# Fitting a nanobody to an acidic patch on a Chloroflexota oxidoreductase

A protein surface rich in aspartate and glutamate is awkward to grip. Its carboxylates are comfortable in water, and a binder that covers them has to replace the hydrogen bonds they lose while finding nonpolar surface to pack against. That is the problem at this site on a nitroreductase family deazaflavin-dependent oxidoreductase from a Chloroflexota bacterium, where acidic side chains lie among proline, alanine, threonine and isoleucine, mostly in strands and loops.

The target sequence is: MDEIGLSLAGDGRVALLTTSGSRTGQPRTTAVGFVEEPDGSILVAATDPEAAWARNLDADPACEVEIGGRRFEATADRLGSVDHARAVHELILRYGTPSEGLGRGPSFRLEPIGEND

The starting nanobody (VHH) is: QVQLQESGGGLVQPGGSLRLSCAASGSDISDYFMGWYRQVPGKERELVATISKSGRTKFADSARGRFTISRGNAKNTVYLQMNNLKPEDTAVYYCWSHRFSRGTPSTWGQGTQVTVSS

The predicted pose of the binder on its target:
Amino acid sequence: MDEIGLSLAGDGRVALLTTSGSRTGQPRTTAVGFVEEPDGSILVAATDPEAAWARNLDADPACEVEIGGRRFEATADRLGSVDHARAVHELILRYGTPSEGLGRGPSFRLEPIGEND
Amino acid sequence: QVQLQESGGGLVQPGGSLRLSCAASGSDISDYFMGWYRQVPGKERELVATISKSGRTKFADSARGRFTISRGNAKNTVYLQMNNLKPEDTAVYYCWSHRFSRGTPSTWGQGTQVTVSS
């Protein structure tokens, strides 16, 4: 993960998403754009259909999310076509044109499941 | 390392019920998030239900109101009660467990087939 991604994550502008590697089982942390839903879940989308973090979530839905200084455990649910289109639209609104190909890759809802005690 | 074994799958008519069990061995599931996912051939695995360490449950929209998830920690087992089954519930059901820690992947069972006849 590059220095620009670390800076944006520190400011809470992007999420740090930690997934379990689909081939290795090793942790992999990637900075991703996000939109927060009223229920506390977040929406994320890959710009690349072959994005490693997206393949990791398809293989193992458990993940950890950090936004600013807040960390939580979550499970990923792959979005169907209607929710995918909405998520992509919201991400475009939040980030402008955050990257080429947003909407061509998969998208997920990350639902918090951890206990905060 | 925890190992998971599902049972209770089978053939059932629409409107019927099944109870799936997931027996765990190798570790005490009281420290684990547990759940059920299902997969139709050729499609991605999808969430059905999860249950937290403290017993808080979450359900996919397709399952809410019809399915119940519970844990019997004394038996090291998680249950999925499925009522009012529909043909679209036909899938292989996988038990899932995870203890959130750095680099630890989830554990999956071998799966049990549920078939709801049309």

All structures and binding outcomes here are computed, and none is measured. Residues are numbered sequentially along each chain, not by an antibody scheme.

At the start, the binder's CDR3 loop lays Trp96, His98 and Phe100 over target Ala62, Glu73, Thr75 and Ile113, while its Ser106 hydrogen-bonds to target Asp60. CDR1 and CDR2 meet the target's tail, from Pro112 to Glu115. Each mutant is built on the working design, meaning the best so far, and compared with it. Its mutations carry forward only if it scores higher.

Mutant 1. Changing binder serine 52 to aspartate and phenylalanine 100 to leucine reduces predicted binding. Before the change, Ser52 hydrogen-bonds to target Glu115, and Phe100 rests on target Ala62, Glu73 and Ile113. The mutant cannot be placed reliably, so its contacts are unknown. Repulsion between aspartate and glutamate is one plausible cost, and loss of the ring is another.

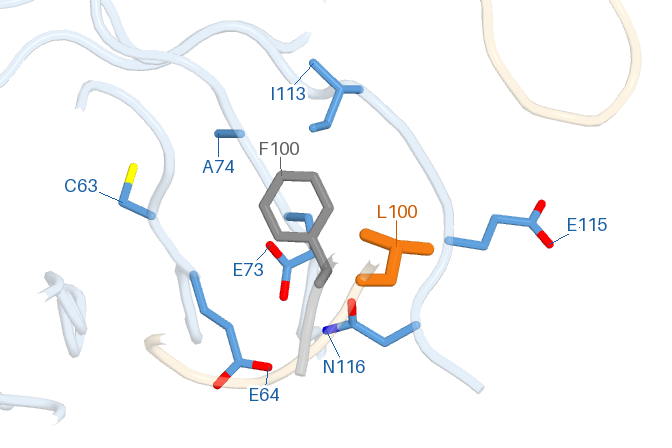
Phenylalanine 100 to leucine near target Glu64, Glu73 and Ile113, with the old side chain in gray, the new one in orange and target residues in blue. Dashes in these pictures mark polar contacts in a single prediction; the text counts only contacts that most of the models share.

Mutant 2. With lysine 58 to methionine and phenylalanine 100 to leucine, predicted affinity is lower. Binder Lys58 donates a hydrogen bond to the backbone of target Pro112, which a methionine side chain cannot do. No dependable arrangement emerges for the mutant, and either mutation could be responsible.

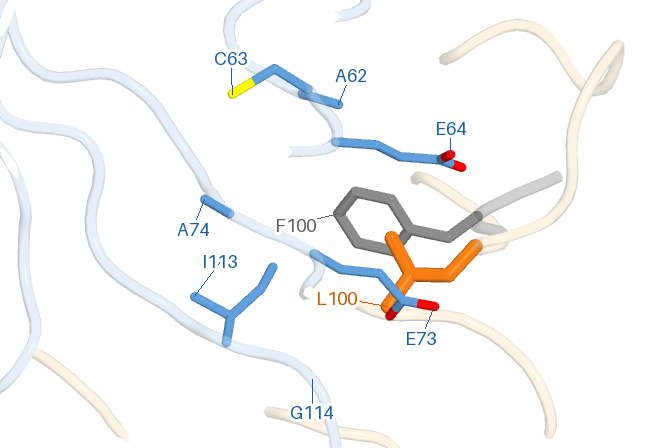
Phenylalanine 100 to leucine, overlaid on the working design's pose beside target Ala62, Glu73 and Ile113.

Mutant 3. The pair proline 105 to serine and serine 106 to arginine scores far below the working design. Binder Ser106 holds target Asp60 through both backbone and side chain, while Pro105 grazes target Ser20, Gly25 and Asp60. The new binding geometry is uncertain. Arginine complements aspartate in charge, but it may not fit where a small hydroxyl does, and removing proline may loosen the loop.

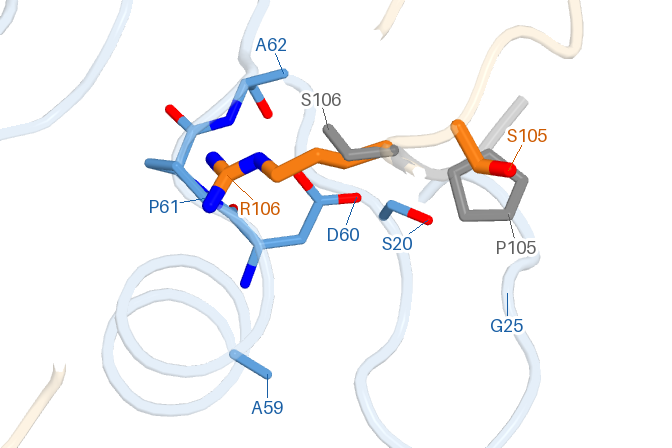
Serine 106 to arginine and proline 105 to serine, superimposed on the earlier pose near target Ser20, Gly25 and Asp60.

Mutant 4. Mutating phenylalanine 33 to valine and phenylalanine 100 to isoleucine lowers predicted affinity. Both binder rings lie against target Ile113, and Phe33 also covers target Gly114. Shrinking both may remove too much packing, but the mutant has no trustworthy pose and the two effects cannot be separated here.

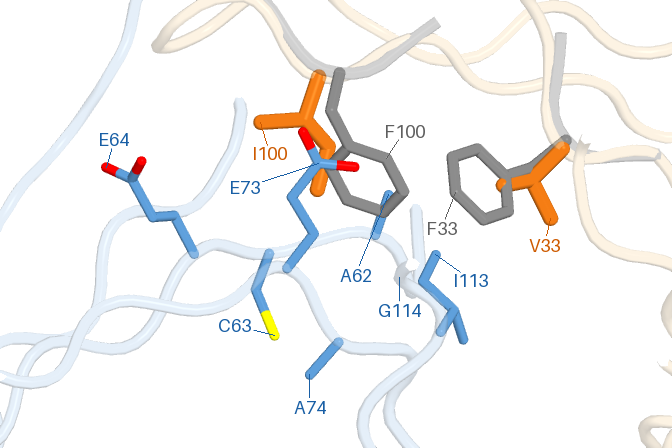
Phenylalanine 100 to isoleucine and phenylalanine 33 to valine, with target Ala62, Glu73, Ile113 and Gly114.

Mutant 5. With phenylalanine 33 to leucine and serine 101 to glycine, predicted binding is greatly improved. Binder Leu33 keeps target Ile113 and gives up Gly114. Gly101 brushes target Glu64, whereas the serine has no steady partner. Elsewhere, binder Trp96 gains packing on target Pro61 and Ala62, and Trp108 hydrogen-bonds to the backbone of target Ala59. Less bulk, a more flexible CDR3 or both may let the nanobody settle closer. Both mutations join the working design.

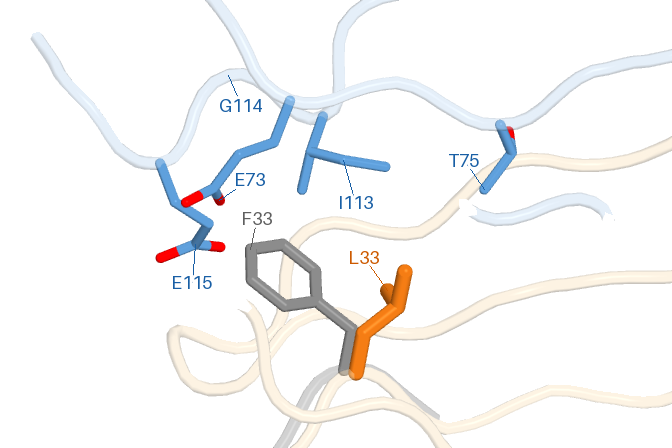
Phenylalanine 33 to leucine beside target Ile113, Gly114 and Glu115.

Mutant 6. Serine 52 to threonine, together with phenylalanine 100 to isoleucine, reduces predicted binding. Binder Thr52 preserves the hydrogen bond to target Glu115. Phe100 now spans target Ala62, Glu64, Glu73 and Ile113, but isoleucine reaches only Glu73. That lost coverage is the likelier cause, and a new backbone hydrogen bond from binder Gly101 to target Glu73 does not appear to compensate.

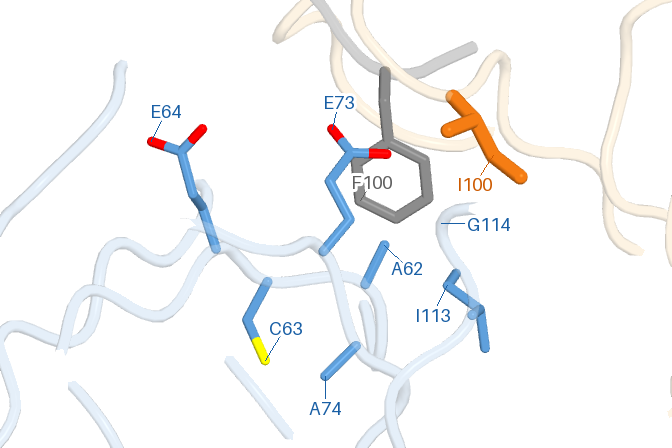
Phenylalanine 100 to isoleucine among target Ala62, Glu64, Glu73 and Ile113.

Mutant 7. After serine 54 to alanine and proline 105 to leucine, predicted affinity is much lower. In the working design, Ser54 only skims target Glu115 and Pro105 sits against target Gly25. These modest contacts do not explain so large a drop, and the mutant's placement is unresolved. A change in loop shape is one possibility.

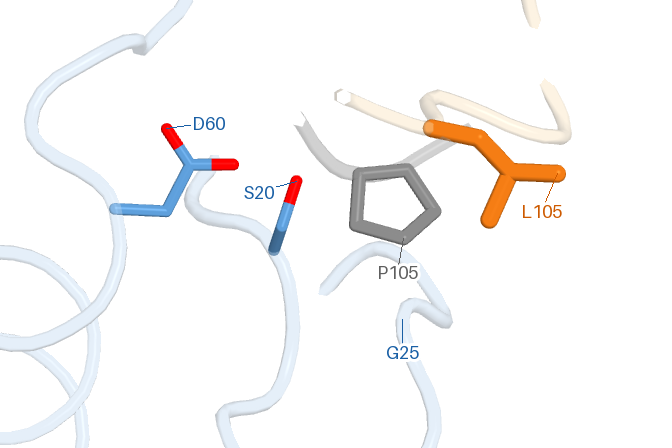
Proline 105 to leucine near target Ser20, Gly25 and Asp60.

Mutant 8. Combining serine 54 to tryptophan with glycine 103 to alanine sharply reduces predicted binding. Binder Trp54 turns a glancing contact into packing on target Gly114 and Glu115, while Ala103 loses glycine's light touch on target Gly25 and Pro27. Binder Arg56 also reaches target Asp117, and Gly101 bonds to target Glu73. The added contacts leave the result unexplained, though alanine might strain a turn that suits glycine.

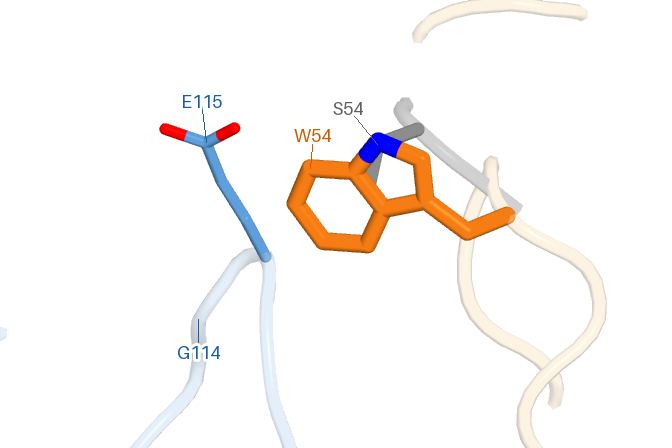
Serine 54 to tryptophan beside target Gly114 and Glu115.

Mutant 9. Changing threonine 50 to phenylalanine and lysine 58 to phenylalanine gives higher predicted affinity. Binder Thr50 has no lasting contact, whereas Phe50 reaches target Thr75, Glu111 and Ile113. Phe58 gives up lysine's hydrogen bond, by now to target Thr75, but still leans on Glu111. Binder Tyr37 gains hydrogen bonds to target Thr75 and the Ala76 backbone, and binder Glu44 forms a salt bridge with target Arg78. Filling a gap at position 50 is a plausible explanation, though neither mutation is tested alone. Both carry forward.

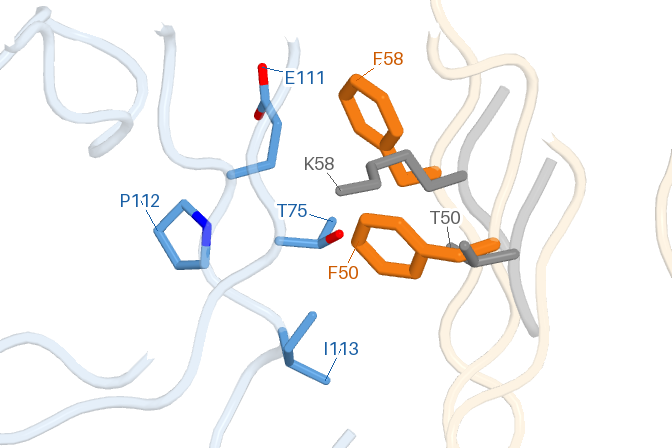
Threonine 50 and lysine 58 to phenylalanine, with target Thr75, Glu111, Pro112 and Ile113.

Mutant 10. Leucine 33 to phenylalanine plus tryptophan 96 to valine scores far below the working design. Binder Leu33 touches target Ile113, and Trp96 stretches across target Pro61, Ala62 and Thr75. Valine is probably too small for that largely nonpolar patch, and the restored ring at 33 may crowd its neighbors. Without a reliable structure, both ideas remain inferences.

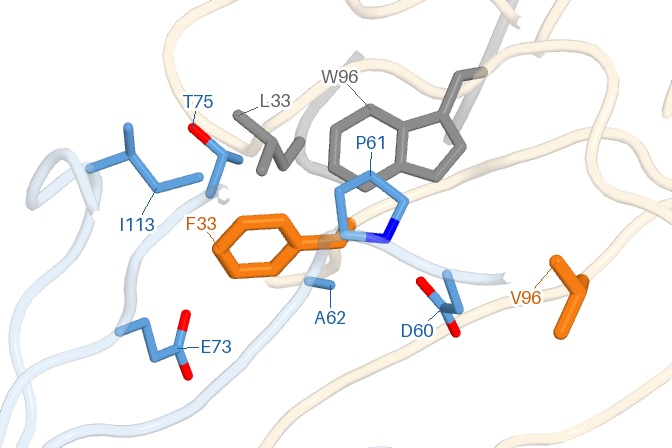
Leucine 33 to phenylalanine and tryptophan 96 to valine near target Pro61, Ala62, Thr75 and Ile113.

Mutant 11. With serine 54 to phenylalanine and phenylalanine 100 to methionine, predicted binding is strongly reduced. Binder Ser54 now lies at the fringe of target Asn116 and Asp117, while Phe100 covers its usual patch. The mutant finds no convincing position. Flexible methionine may be a poor substitute for a flat ring, and bulk at 54 may also hurt.

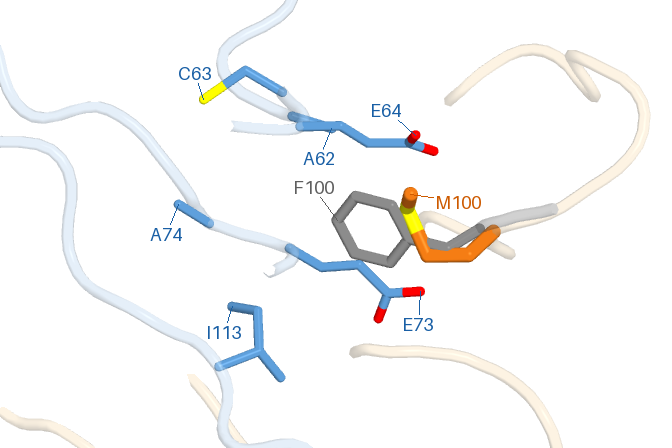
Phenylalanine 100 to methionine, laid onto the earlier pose with target Ala62, Glu64, Glu73 and Ile113.

Mutant 12. Serine 54 to asparagine and phenylalanine 58 to isoleucine leave predicted affinity far lower. Binder Ser54 has only marginal contacts to lose, while Phe58 lies along target Glu111. Branched isoleucine may follow that side chain less well than a ring does, but the modelled complex is too uncertain to tell.

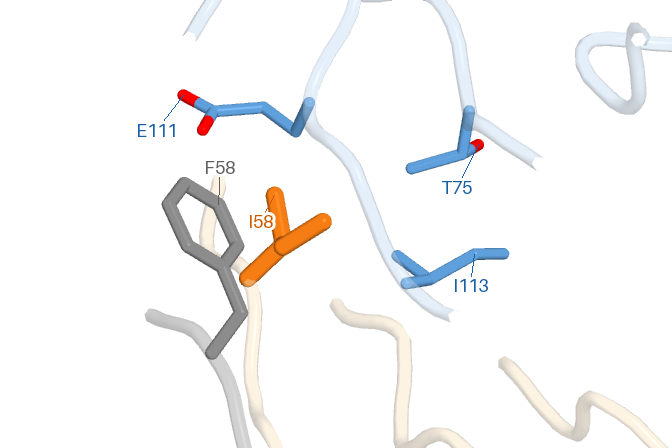
Phenylalanine 58 to isoleucine beside target Thr75, Glu111 and Ile113.

Mutant 13. On its own, phenylalanine 100 to asparagine greatly reduces predicted binding. Binder Asn100 retains target Glu73 but loses Ala62, Glu64 and Ile113. Binder Gly101 gains a backbone hydrogen bond to target Glu73, and Arg102 a salt bridge to target Glu64. This single mutation isolates position 100 and suggests that, even among acids, broad packing is worth more than these polar gains.

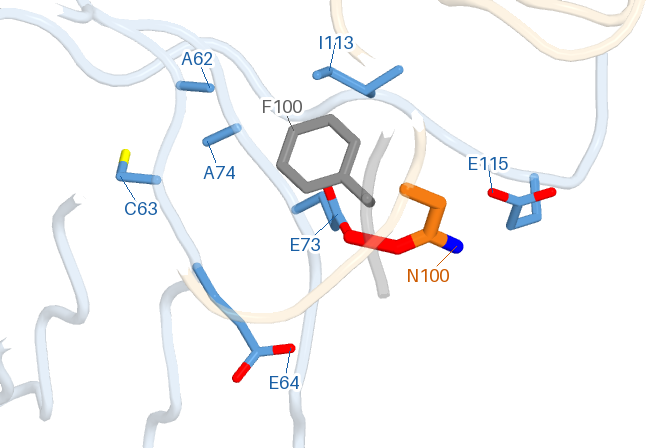
Phenylalanine 100 to asparagine among target Ala62, Glu64, Glu73 and Ile113.

Mutant 14. Pairing arginine 56 to glycine with phenylalanine 100 to leucine gives much lower predicted affinity. Binder Arg56 makes only faint contact with target Ile113, Gly114 and Asp117. The mutant's contacts cannot be assigned. Losing the ring's coverage fits the earlier results at 100, although glycine could also unsettle CDR2.

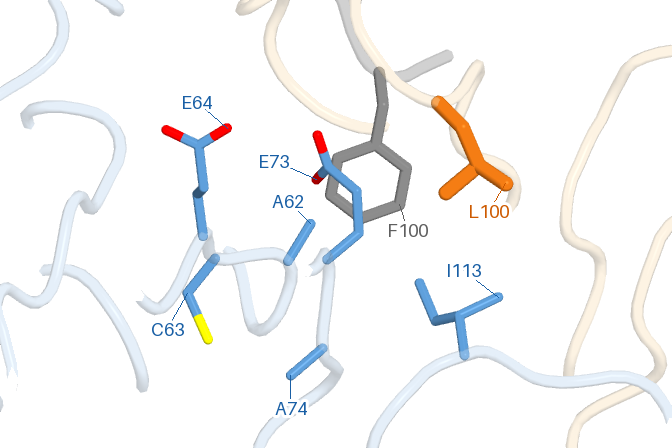
Phenylalanine 100 to leucine, shown with target Ala62, Glu64, Glu73 and Ile113.

Mutant 15. On its own, leucine 33 to valine improves predicted binding. Both side chains pack against target Ile113, but with valine the backbones of binder Lys53 and Ser54 gain hydrogen bonds to target Glu115. The shorter side chain may give CDR2 room to close around the carboxylate. Val33 is kept. Its success hints that isoleucine at 100 is the liability in mutant 4, though the surrounding sequence differs.

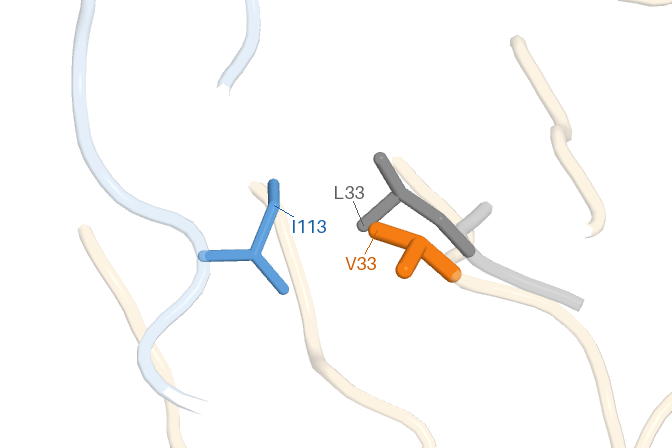
Leucine 33 to valine next to target Ile113.

Mutant 16. Serine 54 to asparagine with serine 106 to histidine scores far below the working design. Each binder serine now holds a target carboxylate by both backbone and hydroxyl, Ser54 at Glu115 and Ser106 at Asp60. Larger polar side chains may not reproduce that compact geometry, although no clear pose is available to check.

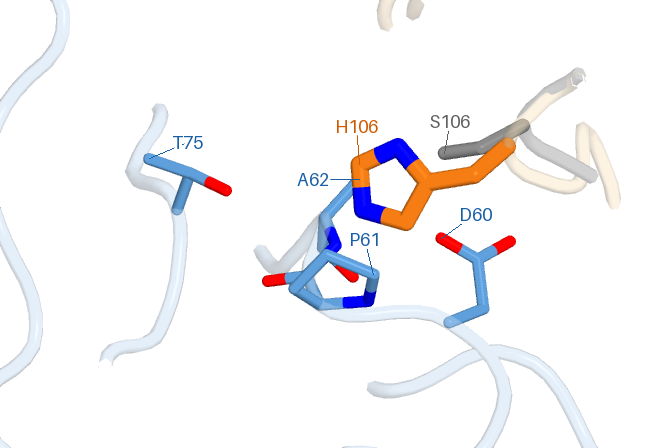
Serine 106 to histidine, overlaid on the earlier pose near target Asp60, Pro61 and Ala62.

Mutant 17. With serine 52 to alanine and arginine 56 to histidine, predicted affinity is far lower. Binder Ala52 loses serine's hydrogen bond and packing with target Glu115 and merely grazes Ile113. Binder Arg56 by now bonds to the backbone of target Pro112 and Ile113 and rests on Gly114, whereas histidine makes no steady contact. The bonds from binder Lys53 and Ser54 to Glu115 also vanish, suggesting that CDR2 works as a unit. New CDR3 contacts with target Glu73 and Gly114 do not make up the difference.

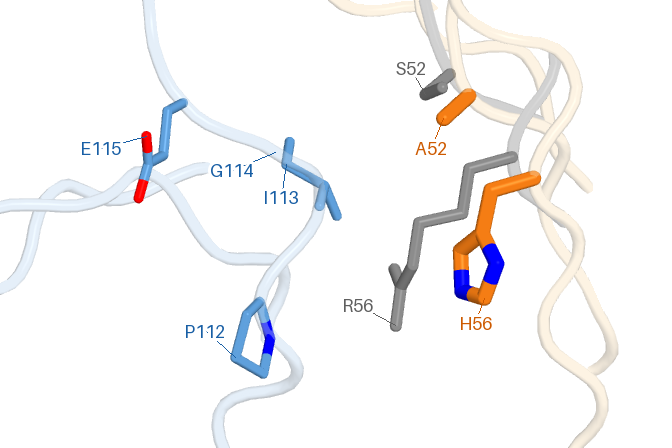
Arginine 56 to histidine and serine 52 to alanine, with target Pro112, Ile113, Gly114 and Glu115.

The best design overall is mutant 15, which carries Val33, Phe50, Phe58 and Gly101. Its predicted binding is greatly improved over the start, and its interface is modelled with confidence.

Its sequence is: QVQLQESGGGLVQPGGSLRLSCAASGSDISDYVMGWYRQVPGKERELVAFISKSGRTFFADSARGRFTISRGNAKNTVYLQMNNLKPEDTAVYYCWSHRFGRGTPSTWGQGTQVTVSS

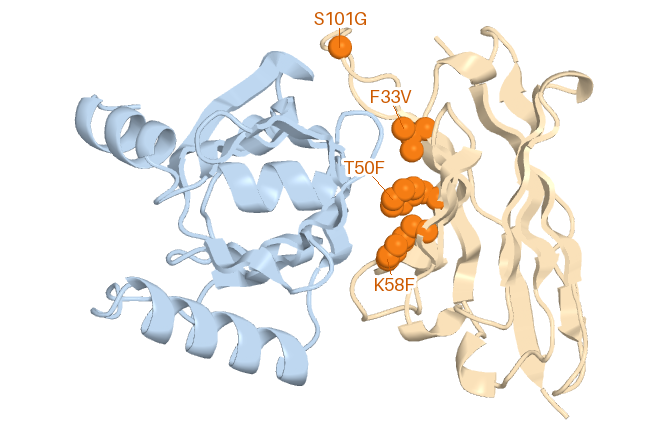
The whole final complex, with the target in pale blue, the binder in pale orange and side chains that differ from the start as orange spheres.

For this target, the predictions favor an aromatic center with small hydrogen-bonding residues at its edges. Binder Phe100 covers target Ala62, Glu73 and Ile113, and every mutant that replaces it scores lower. Trp96, Tyr37 and Trp108 gather around target Pro61, Phe50 bridges target Thr75 and Ile113, and Phe58 lies on target Glu111. Position 33 does best with compact valine. Glycine at 101 belongs to a large predicted gain, though its own share is unknown.

At the edges, the predictions favor serines that meet carboxylates at close range: binder Ser106 for target Asp60, and Ser52 and Ser54 for target Glu115, with Arg56 reaching the nearby target backbone. The evidence for these positions comes from paired mutations, so it is less direct. The changes to avoid are shrinking the central rings, replacing those serines or the binder's Pro105, and trading broad packing for an extra salt bridge just because the surface is acidic.